The target is a Knr4/Smi1-like domain-containing protein from Lachnospiraceae.

Target sequence: MSIIENINERLSFDMETIGCGGEKEIEQVLSKSPIQLPDDYIELLKSIVGPQNVGVEFLVKNDGSSICIWSAKMALTQYEDYHRMYTEDFFISNELVEFIESVWFFGNDLGDLVYFYGKGKDGLGLYRVEDGSLGGEEADKIADTFTDFLVNGVGIDTAITL

Starting minibinder: GMSPEEREAERKFVSKFLMYKIGFFKRYRRAAEESGSDDDEATYRFFRRTIKATVANYRGIAEALGDEEMLRILDEIEKEL

Computed backbone of the complex, before any changes:
Amino acid sequence: MSIIENINERLSFDMETIGCGGEKEIEQVLSKSPIQLPDDYIELLKSIVGPQNVGVEFLVKNDGSSICIWSAKMALTQYEDYHRMYTEDFFISNELVEFIESVWFFGNDLGDLVYFYGKGKDGLGLYRVEDGSLGGEEADKIADTFTDFLVNGVGIDTAITL
Amino acid sequence: GMSPEEREAERKFVSKFLMYKIGFFKRYRRAAEESGSDDDEATYRFFRRTIKATVANYRGIAEALGDEEMLRILDEIEKEL
Repeated sequence: MSIIENINERLSFDMETIGCGGEKEIEQVLSKSPIQLPDDYIELLKSIVGPQNVGVEFLVKNDGSSICIWSAKMALTQYEDYHRMYTEDFFISNELVEFIESVWFFGNDLGDLVYFYGKGKDGLGLYRVEDGSLGGEEADKIADTFTDFLVNGVGIDTAITL
Repeated sequence: GMSPEEREAERKFVSKFLMYKIGFFKRYRRAAEESGSDDDEATYRFFRRTIKATVANYRGIAEALGDEEMLRILDEIEKEL
């Protein structure tokens, strides 16, 4: 079942911004991710990924907040930036480096919340964390799967609440 | 509350953090200027939008705390966007 064709009723997005492709970028995501990525995420990337796109912005109806799921290309760009920042130029702690190296960042609220897939304080799943305060203990769980999040609407309020 | 020393450390961290993000934005802007591609332009505009929203959030916090020094720092940072 396609996530993009069954998006939760609380969310809207512009279908004209969705494209296919990006197989090379998806292969790189699979190669670089430190964690096994769920099949529904990979299928979502195939549905919304064009090599020229940054991702899909879902607007939360009657709220004005955004949930952006990055394209494979943007996810790779963010992967490189986070790793360079925290391991080369702006080292803070071994704990933060270990966190960065254990998760896969997949999106943001187009603000200061970034989303990752990985193991946080409440197990494996989707989490949100403040970009300026990264860490597994700082992260709140959104949902167990992308399907629960985007189709069933689990954790939408968590994903957008500061 | 945070002590005056803790507030100052937070201001220095946020300033460094945001200026580092601005460095990435400027690299992407330069890449777009050199390539002229719509894809590269979308990339740097995406980073600019995200950084602006992050600055706005820190501004709201600073306003709530009456932290005038942070407000001044954020004003200087926003000039780089």

Every structure and binding outcome here is computed, and none has been measured.

Is predicted binding preserved, improved or reduced by mutating the binder's phenylalanine 17 to leucine, tyrosine 20 to proline and aspartate 39 to leucine? Greatly reduced, with no reliable placement on the target. Originally, Phe17 and Tyr20 both touch the target's Met85, and Asp39 forms a salt bridge with its Lys73. Leucine cannot make that bridge, and proline may disrupt the first helix. The starting design remains the current lead.

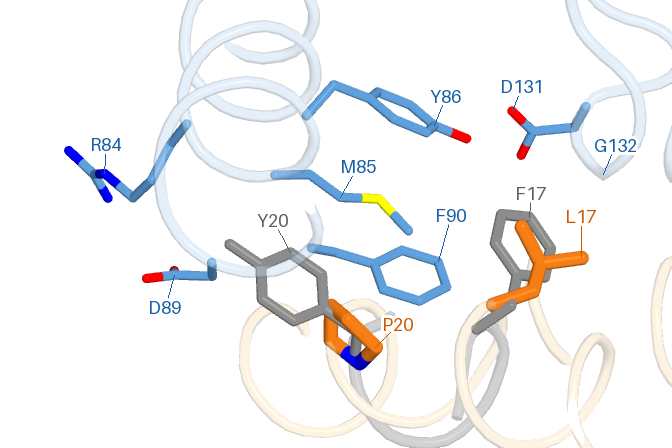
Phenylalanine 17 to leucine and tyrosine 20 to proline, overlaid on the earlier pose near Met85 and Phe90, with old side chains gray, new ones orange and target residues blue. Here and below, any dashes link polar atoms that lie close in one sampled model; the discussion ignores those that don't recur across predictions.

True or false: lysine 16 to alanine with alanine 53 to valine is predicted to favor binding? True. Ala16 keeps lysine's contact with the target's Phe90. On the second helix, Val53 rests against the target's Leu110 and Gly111, which alanine only grazed. Filling that gap may help, though the mutations are not tested separately. Both are carried forward.

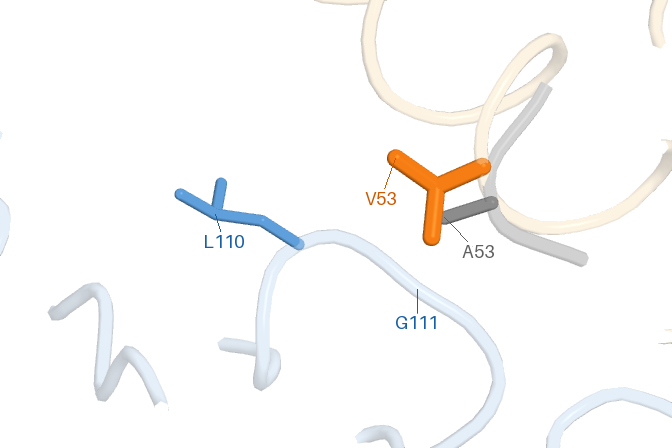
Alanine 53 to valine, beside target residues Leu110 and Gly111.

With tyrosine 20 to phenylalanine and phenylalanine 46 to methionine, does the modelled binder hold on as well as before? No, far less well, and its position becomes uncertain. In the current lead, Tyr20 hydrogen-bonds to the target's backbone at Asp81 and Met85, while Phe46 covers a hydrophobic patch including Val54, Trp70 and Leu110. Both replacements are nonpolar, and these contacts alone do not settle why the pair fails. It is dropped.

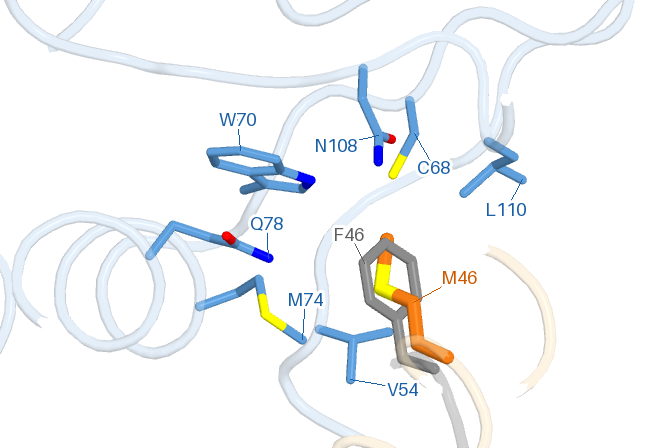
Phenylalanine 46 to methionine, near the target's Val54, Trp70, Met74 and Leu110.

Would phenylalanine 13 to arginine, phenylalanine 24 to methionine and phenylalanine 46 to methionine make a stronger or weaker candidate? Stronger, the prediction says. Arg13 trades contact with the target's Phe91 for a hydrogen bond to its Gly132 backbone, and Met24 stays against its Asp81. Met46 keeps only Val54 and Leu110 of the hydrophobic patch. Methionine 46 also appeared in the previous design, so its accompanying mutations evidently matter. This becomes the current lead.

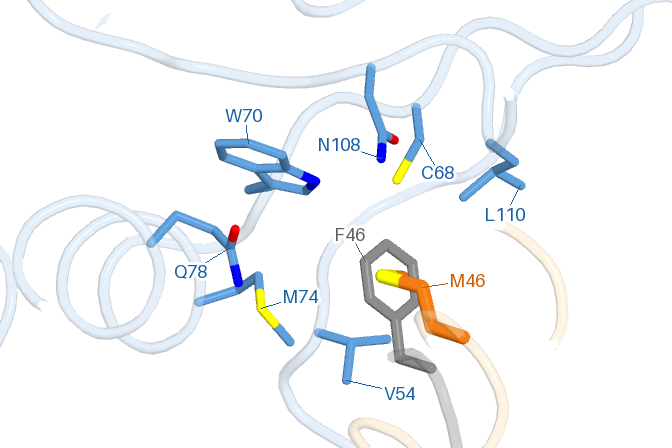
Phenylalanine 46 to methionine, with target residues including Val54, Cys68, Trp70 and Leu110.

Would tyrosine 28 to arginine tighten or loosen the predicted grip? Tighten it. Tyrosine hydrogen-bonded to the target's Gln78 and Asp81. Arginine keeps the contact with its Thr77 and forms salt bridges with both Glu80 and Asp81. A positive charge seems to suit this acidic stretch of helix, despite the target's Arg84 nearby. Arg28 is kept.

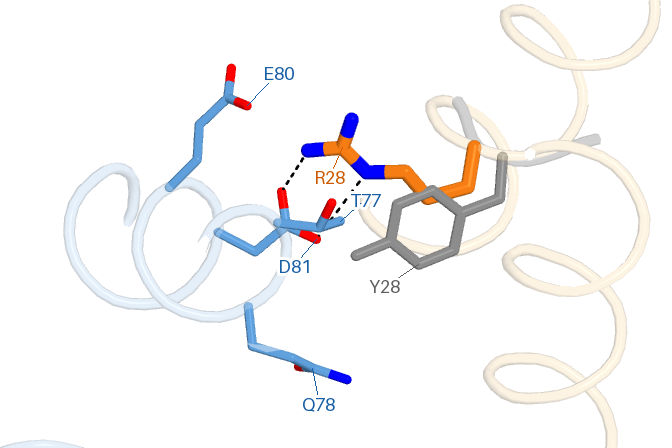
Tyrosine 28 to arginine, facing the target's Thr77, Gln78, Glu80 and Asp81.

Do methionine 24 to phenylalanine and arginine 27 to phenylalanine preserve, improve or reduce computed binding? They reduce it sharply, leaving no trustworthy pose. Met24 lay against the target's Asp81, and Arg27 formed a salt bridge with it. Earlier designs tolerated Phe24, so suspicion leans toward the lost charge or added bulk at 27. Neither mutation is kept.

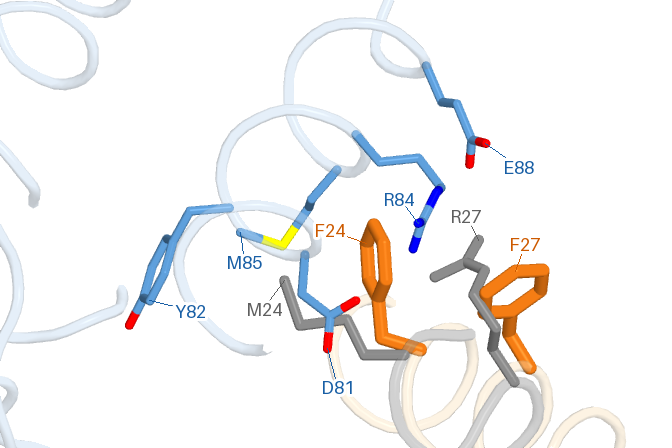
Methionine 24 and arginine 27 each changed to phenylalanine, near the target's Asp81, Arg84 and Met85.

True or false: the model favors alanine 16 to leucine, phenylalanine 17 to tyrosine and arginine 28 to glutamine? False; it strongly disfavors them and cannot place the binder with confidence. Ala16 had no lasting target contact, while Phe17 sat against the target's Asp131 and Gly132. Neutral glutamine cannot reproduce Arg28's salt bridges, one plausible cause among the three changes. The current lead stands.

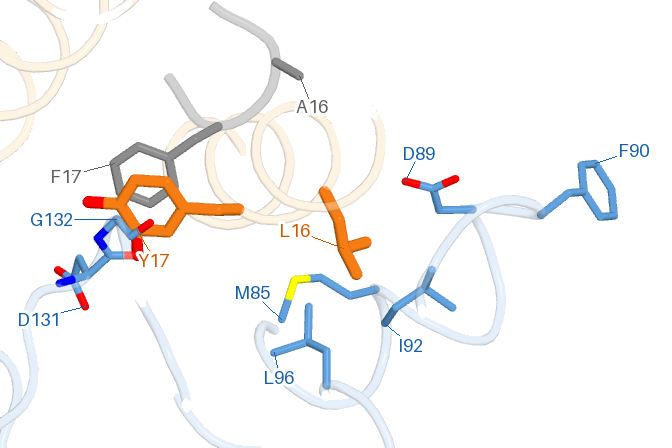
Phenylalanine 17 to tyrosine and alanine 16 to leucine, near target residues Phe90, Asp131 and Gly132.

Is the binder expected to hold on as well after alanine 42 to valine? No, much less well, with no dependable bound arrangement. Ala42, on the second helix, nestles against the target's Gln52. Valine adds just two methyl groups, so the site may have little room for a branched side chain. Alanine stays.

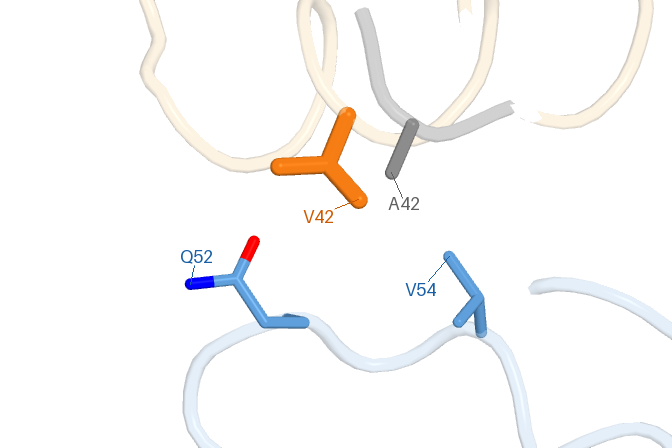
Alanine 42 to valine, beside the target's Gln52 and Val54.

Would phenylalanine 17 to isoleucine, tyrosine 20 to alanine and arginine 27 to glutamine give a stronger or weaker predicted binder? Much weaker. Ile17 reaches the target's Gly132 but no longer its Asp131. Ala20 retains only the Met85 contact, and Gln27 hydrogen-bonds to the target's Arg84 in place of the salt bridge to Asp81. Thinner packing and lost charge pairing could both contribute, and all three mutations are discarded.

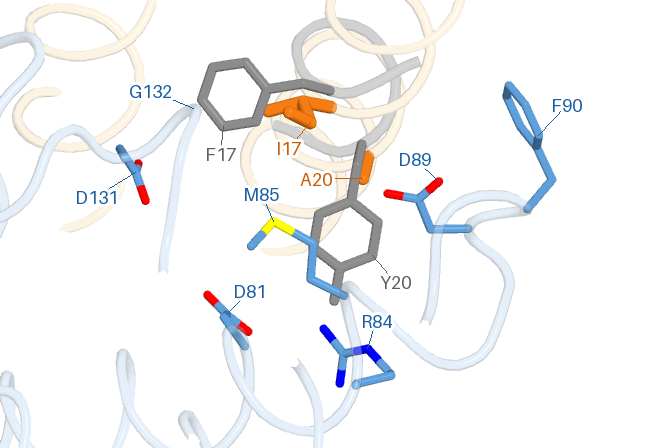
Tyrosine 20 to alanine and phenylalanine 17 to isoleucine, near the target's Met85, Phe90, Asp131 and Gly132.

Do threonine 50 to alanine and asparagine 57 to glutamine tighten or loosen the modelled grip? They loosen it greatly, and no convincing complex emerges. Thr50 leaned on the target's Leu110 and Gly111, and Asn57 hydrogen-bonded to Asp112 in the same loop. Alanine may leave a gap, while the longer glutamine may misplace its amide. The current lead is unchanged.

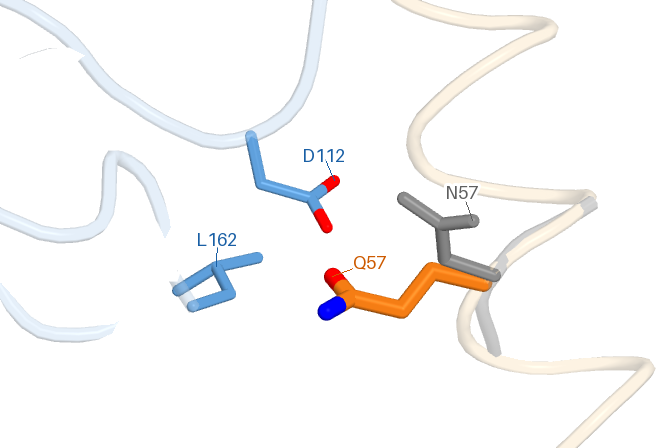
Asparagine 57 to glutamine, overlaid on the earlier pose near the target's Asp112 and Leu162.

Is predicted binding preserved, improved or reduced by phenylalanine 17 to asparagine, methionine 24 to serine and methionine 46 to alanine? Heavily reduced, with the docking left uncertain. Three large nonpolar side chains shrink together, including Met46, which touched the target's Val54, Met74 and Leu110. Probably too much packing surface disappears across both helices. None is retained.

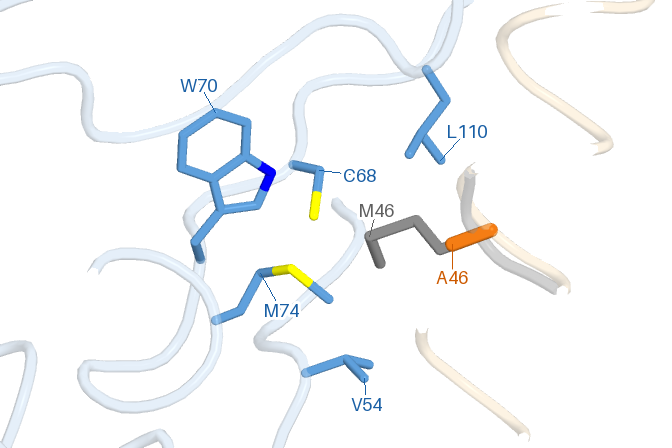
Methionine 46 to alanine, overlaid on the earlier pose by the target's Val54, Met74 and Leu110.

True or false: tyrosine 20 to phenylalanine with threonine 54 to isoleucine should favor binding in the model? True. Phe20 gives up tyrosine's backbone hydrogen bonds but stays against the target's Met85. Ile54 replaces hydrogen bonds to the target's Gly111 and Asp112 with close packing on them. Those polar links therefore seem dispensable here, although Phe20 fared badly when paired with the change to Met46. Both mutations enter the current lead.

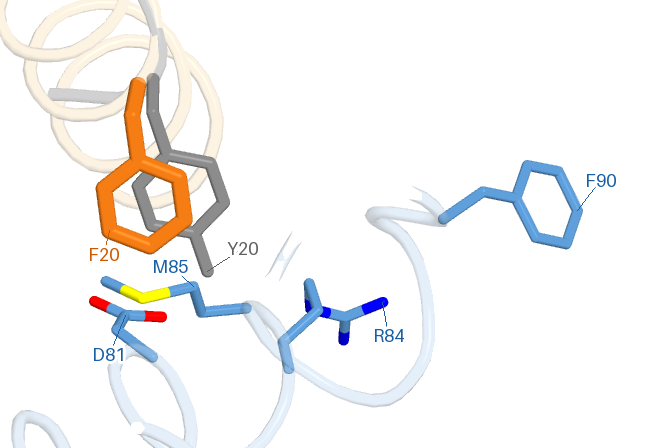
Tyrosine 20 to phenylalanine, among target residues Asp81, Arg84, Met85 and Phe90.

After arginine 49 to valine, does the binder hold on as well in the prediction? No, far less well. Arg49 formed a salt bridge with the target's Glu57, whereas the short, uncharged valine merely brushes its Leu110. The binder's Arg28 also loses its bridge to the target's Glu80. Since only one residue changes, this is good evidence that arginine's reach and charge matter at 49. It stays.

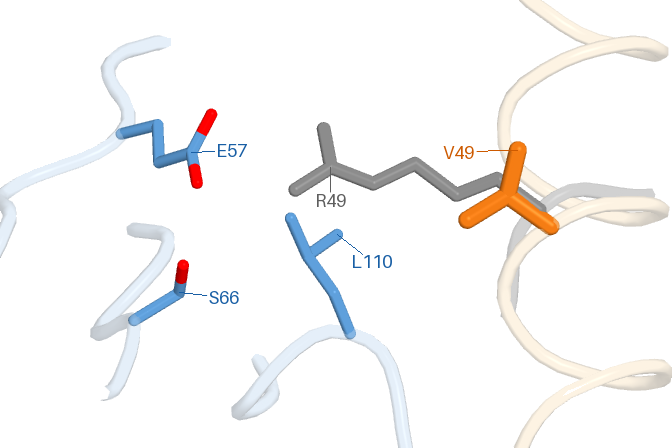
Arginine 49 to valine, near the target's Glu57, Ser66 and Leu110.

Would aspartate 40 to isoleucine and alanine 42 to glycine make a stronger or weaker candidate? Far weaker, by prediction, with no settled binding position. Isoleucine cannot replace Asp40's salt bridge to the target's Lys73. Glycine removes the methyl group that met the target's Gln52 and may also destabilize the helix. The pair is set aside.

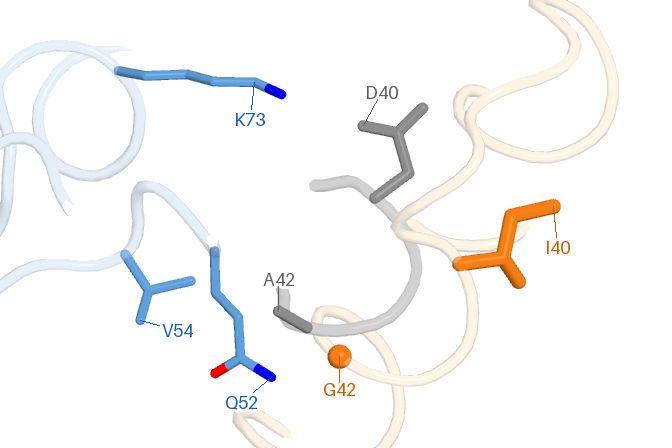
Alanine 42 to glycine and aspartate 40 to isoleucine, overlaid on the earlier pose near the target's Gln52, Val54 and Lys73.

Would arginine 28 to phenylalanine, phenylalanine 47 to isoleucine and isoleucine 54 to lysine tighten or loosen the computed grip? Loosen it severely, leaving the pose in doubt. The design removes Arg28's salt bridges and the Phe47 ring that lay across the target's Met74, Thr77 and Gln78. Lysine might pair with the target's Asp112, but there is no reliable structure to show it. The current lead holds.

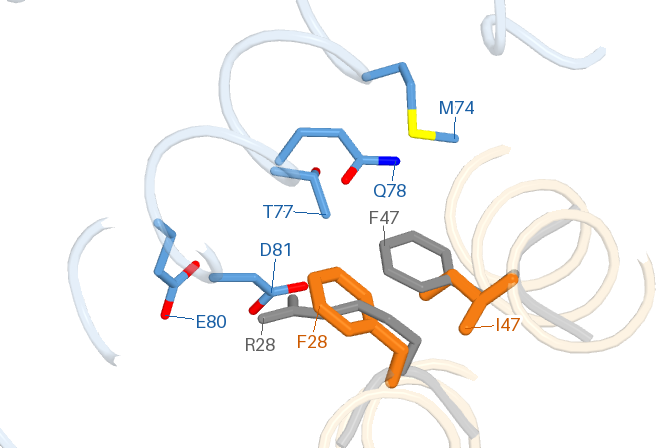
Arginine 28 to phenylalanine and phenylalanine 47 to isoleucine, overlaid on the earlier pose along the target's Met74, Thr77, Glu80 and Asp81.

Do phenylalanine 47 to leucine and isoleucine 54 to histidine preserve, improve or reduce predicted binding? They reduce it greatly. His54 gains hydrogen bonds to the target's Gly111 and Asp112, but Leu47 hardly reaches its Met74 and Gln78. The lost ring is a plausible cause, though neither mutation is isolated. Both are rejected.

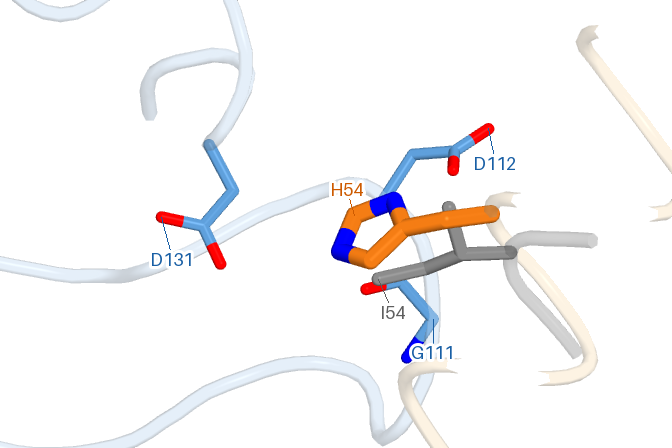
Isoleucine 54 to histidine, beside target residues Gly111, Asp112 and Asp131.

True or false: phenylalanine 17 to alanine, aspartate 39 to glutamate and alanine 42 to serine are expected to favor binding? False; they strongly disfavor it. Ala17 only skims the target's Gly132. Glu39 hydrogen-bonds to the target's Asn53 but loses the Lys73 salt bridge, while Ser42 still meets Gln52. The lost ring and bridge may outweigh the new hydrogen bond. These mutations are left behind.

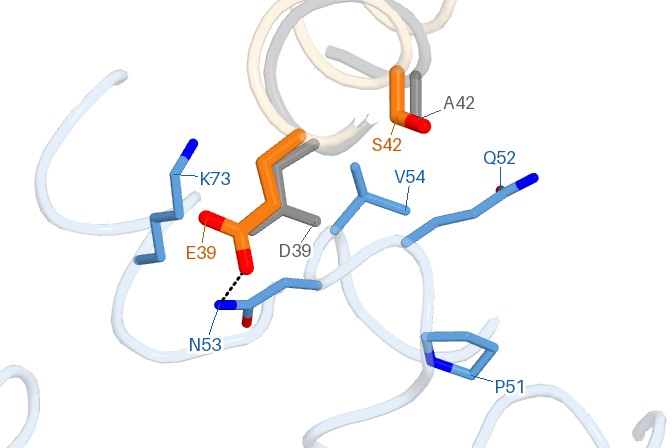
Aspartate 39 to glutamate and alanine 42 to serine, near the target's Gln52, Asn53 and Lys73.

The best design overall is the one that added Phe20 and Ile54 to the earlier Arg13, Ala16, Met24, Arg28, Met46 and Val53. Its predicted binding is far better than the starting design's, and its interface is modelled with confidence.

Final sequence: GMSPEEREAERKRVSAFLMFKIGMFKRRRRAAEESGSDDDEATYRMFRRTIKVIVANYRGIAEALGDEEMLRILDEIEKEL

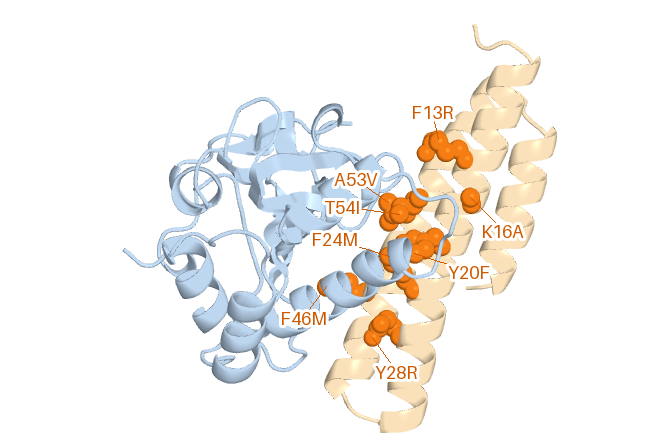
The final complex, with the target pale blue, the binder pale orange and side chains that differ from the start as orange spheres.

Against this target, the predictions favor two helices combining nonpolar packing with matched charges. The clearest evidence supports binder Arg28 facing the target's Glu80 and Asp81, Arg49 facing its Glu57, and a small alanine at 42 against its Gln52.

Support for the rest comes from grouped mutations or contacts alone. The favored binder has phenylalanines at 17, 20 and 47, meeting the target's Gly132, Met85 and Met74 respectively, and methionines at 24 and 46. Its Thr50, Val53, Ile54 and Asn57 line the target loop from Leu110 to Asp112. Binder Arg13 reaches the target's Gly132 backbone, Lys21 pairs with Asp131, Arg27 with Asp81, and Asp39 and Asp40 with Lys73.

The predictions argue against removing those salt bridges, trimming the rings at 17 and 47, or enlarging residue 42. They also caution against judging a design by its hydrogen bonds alone.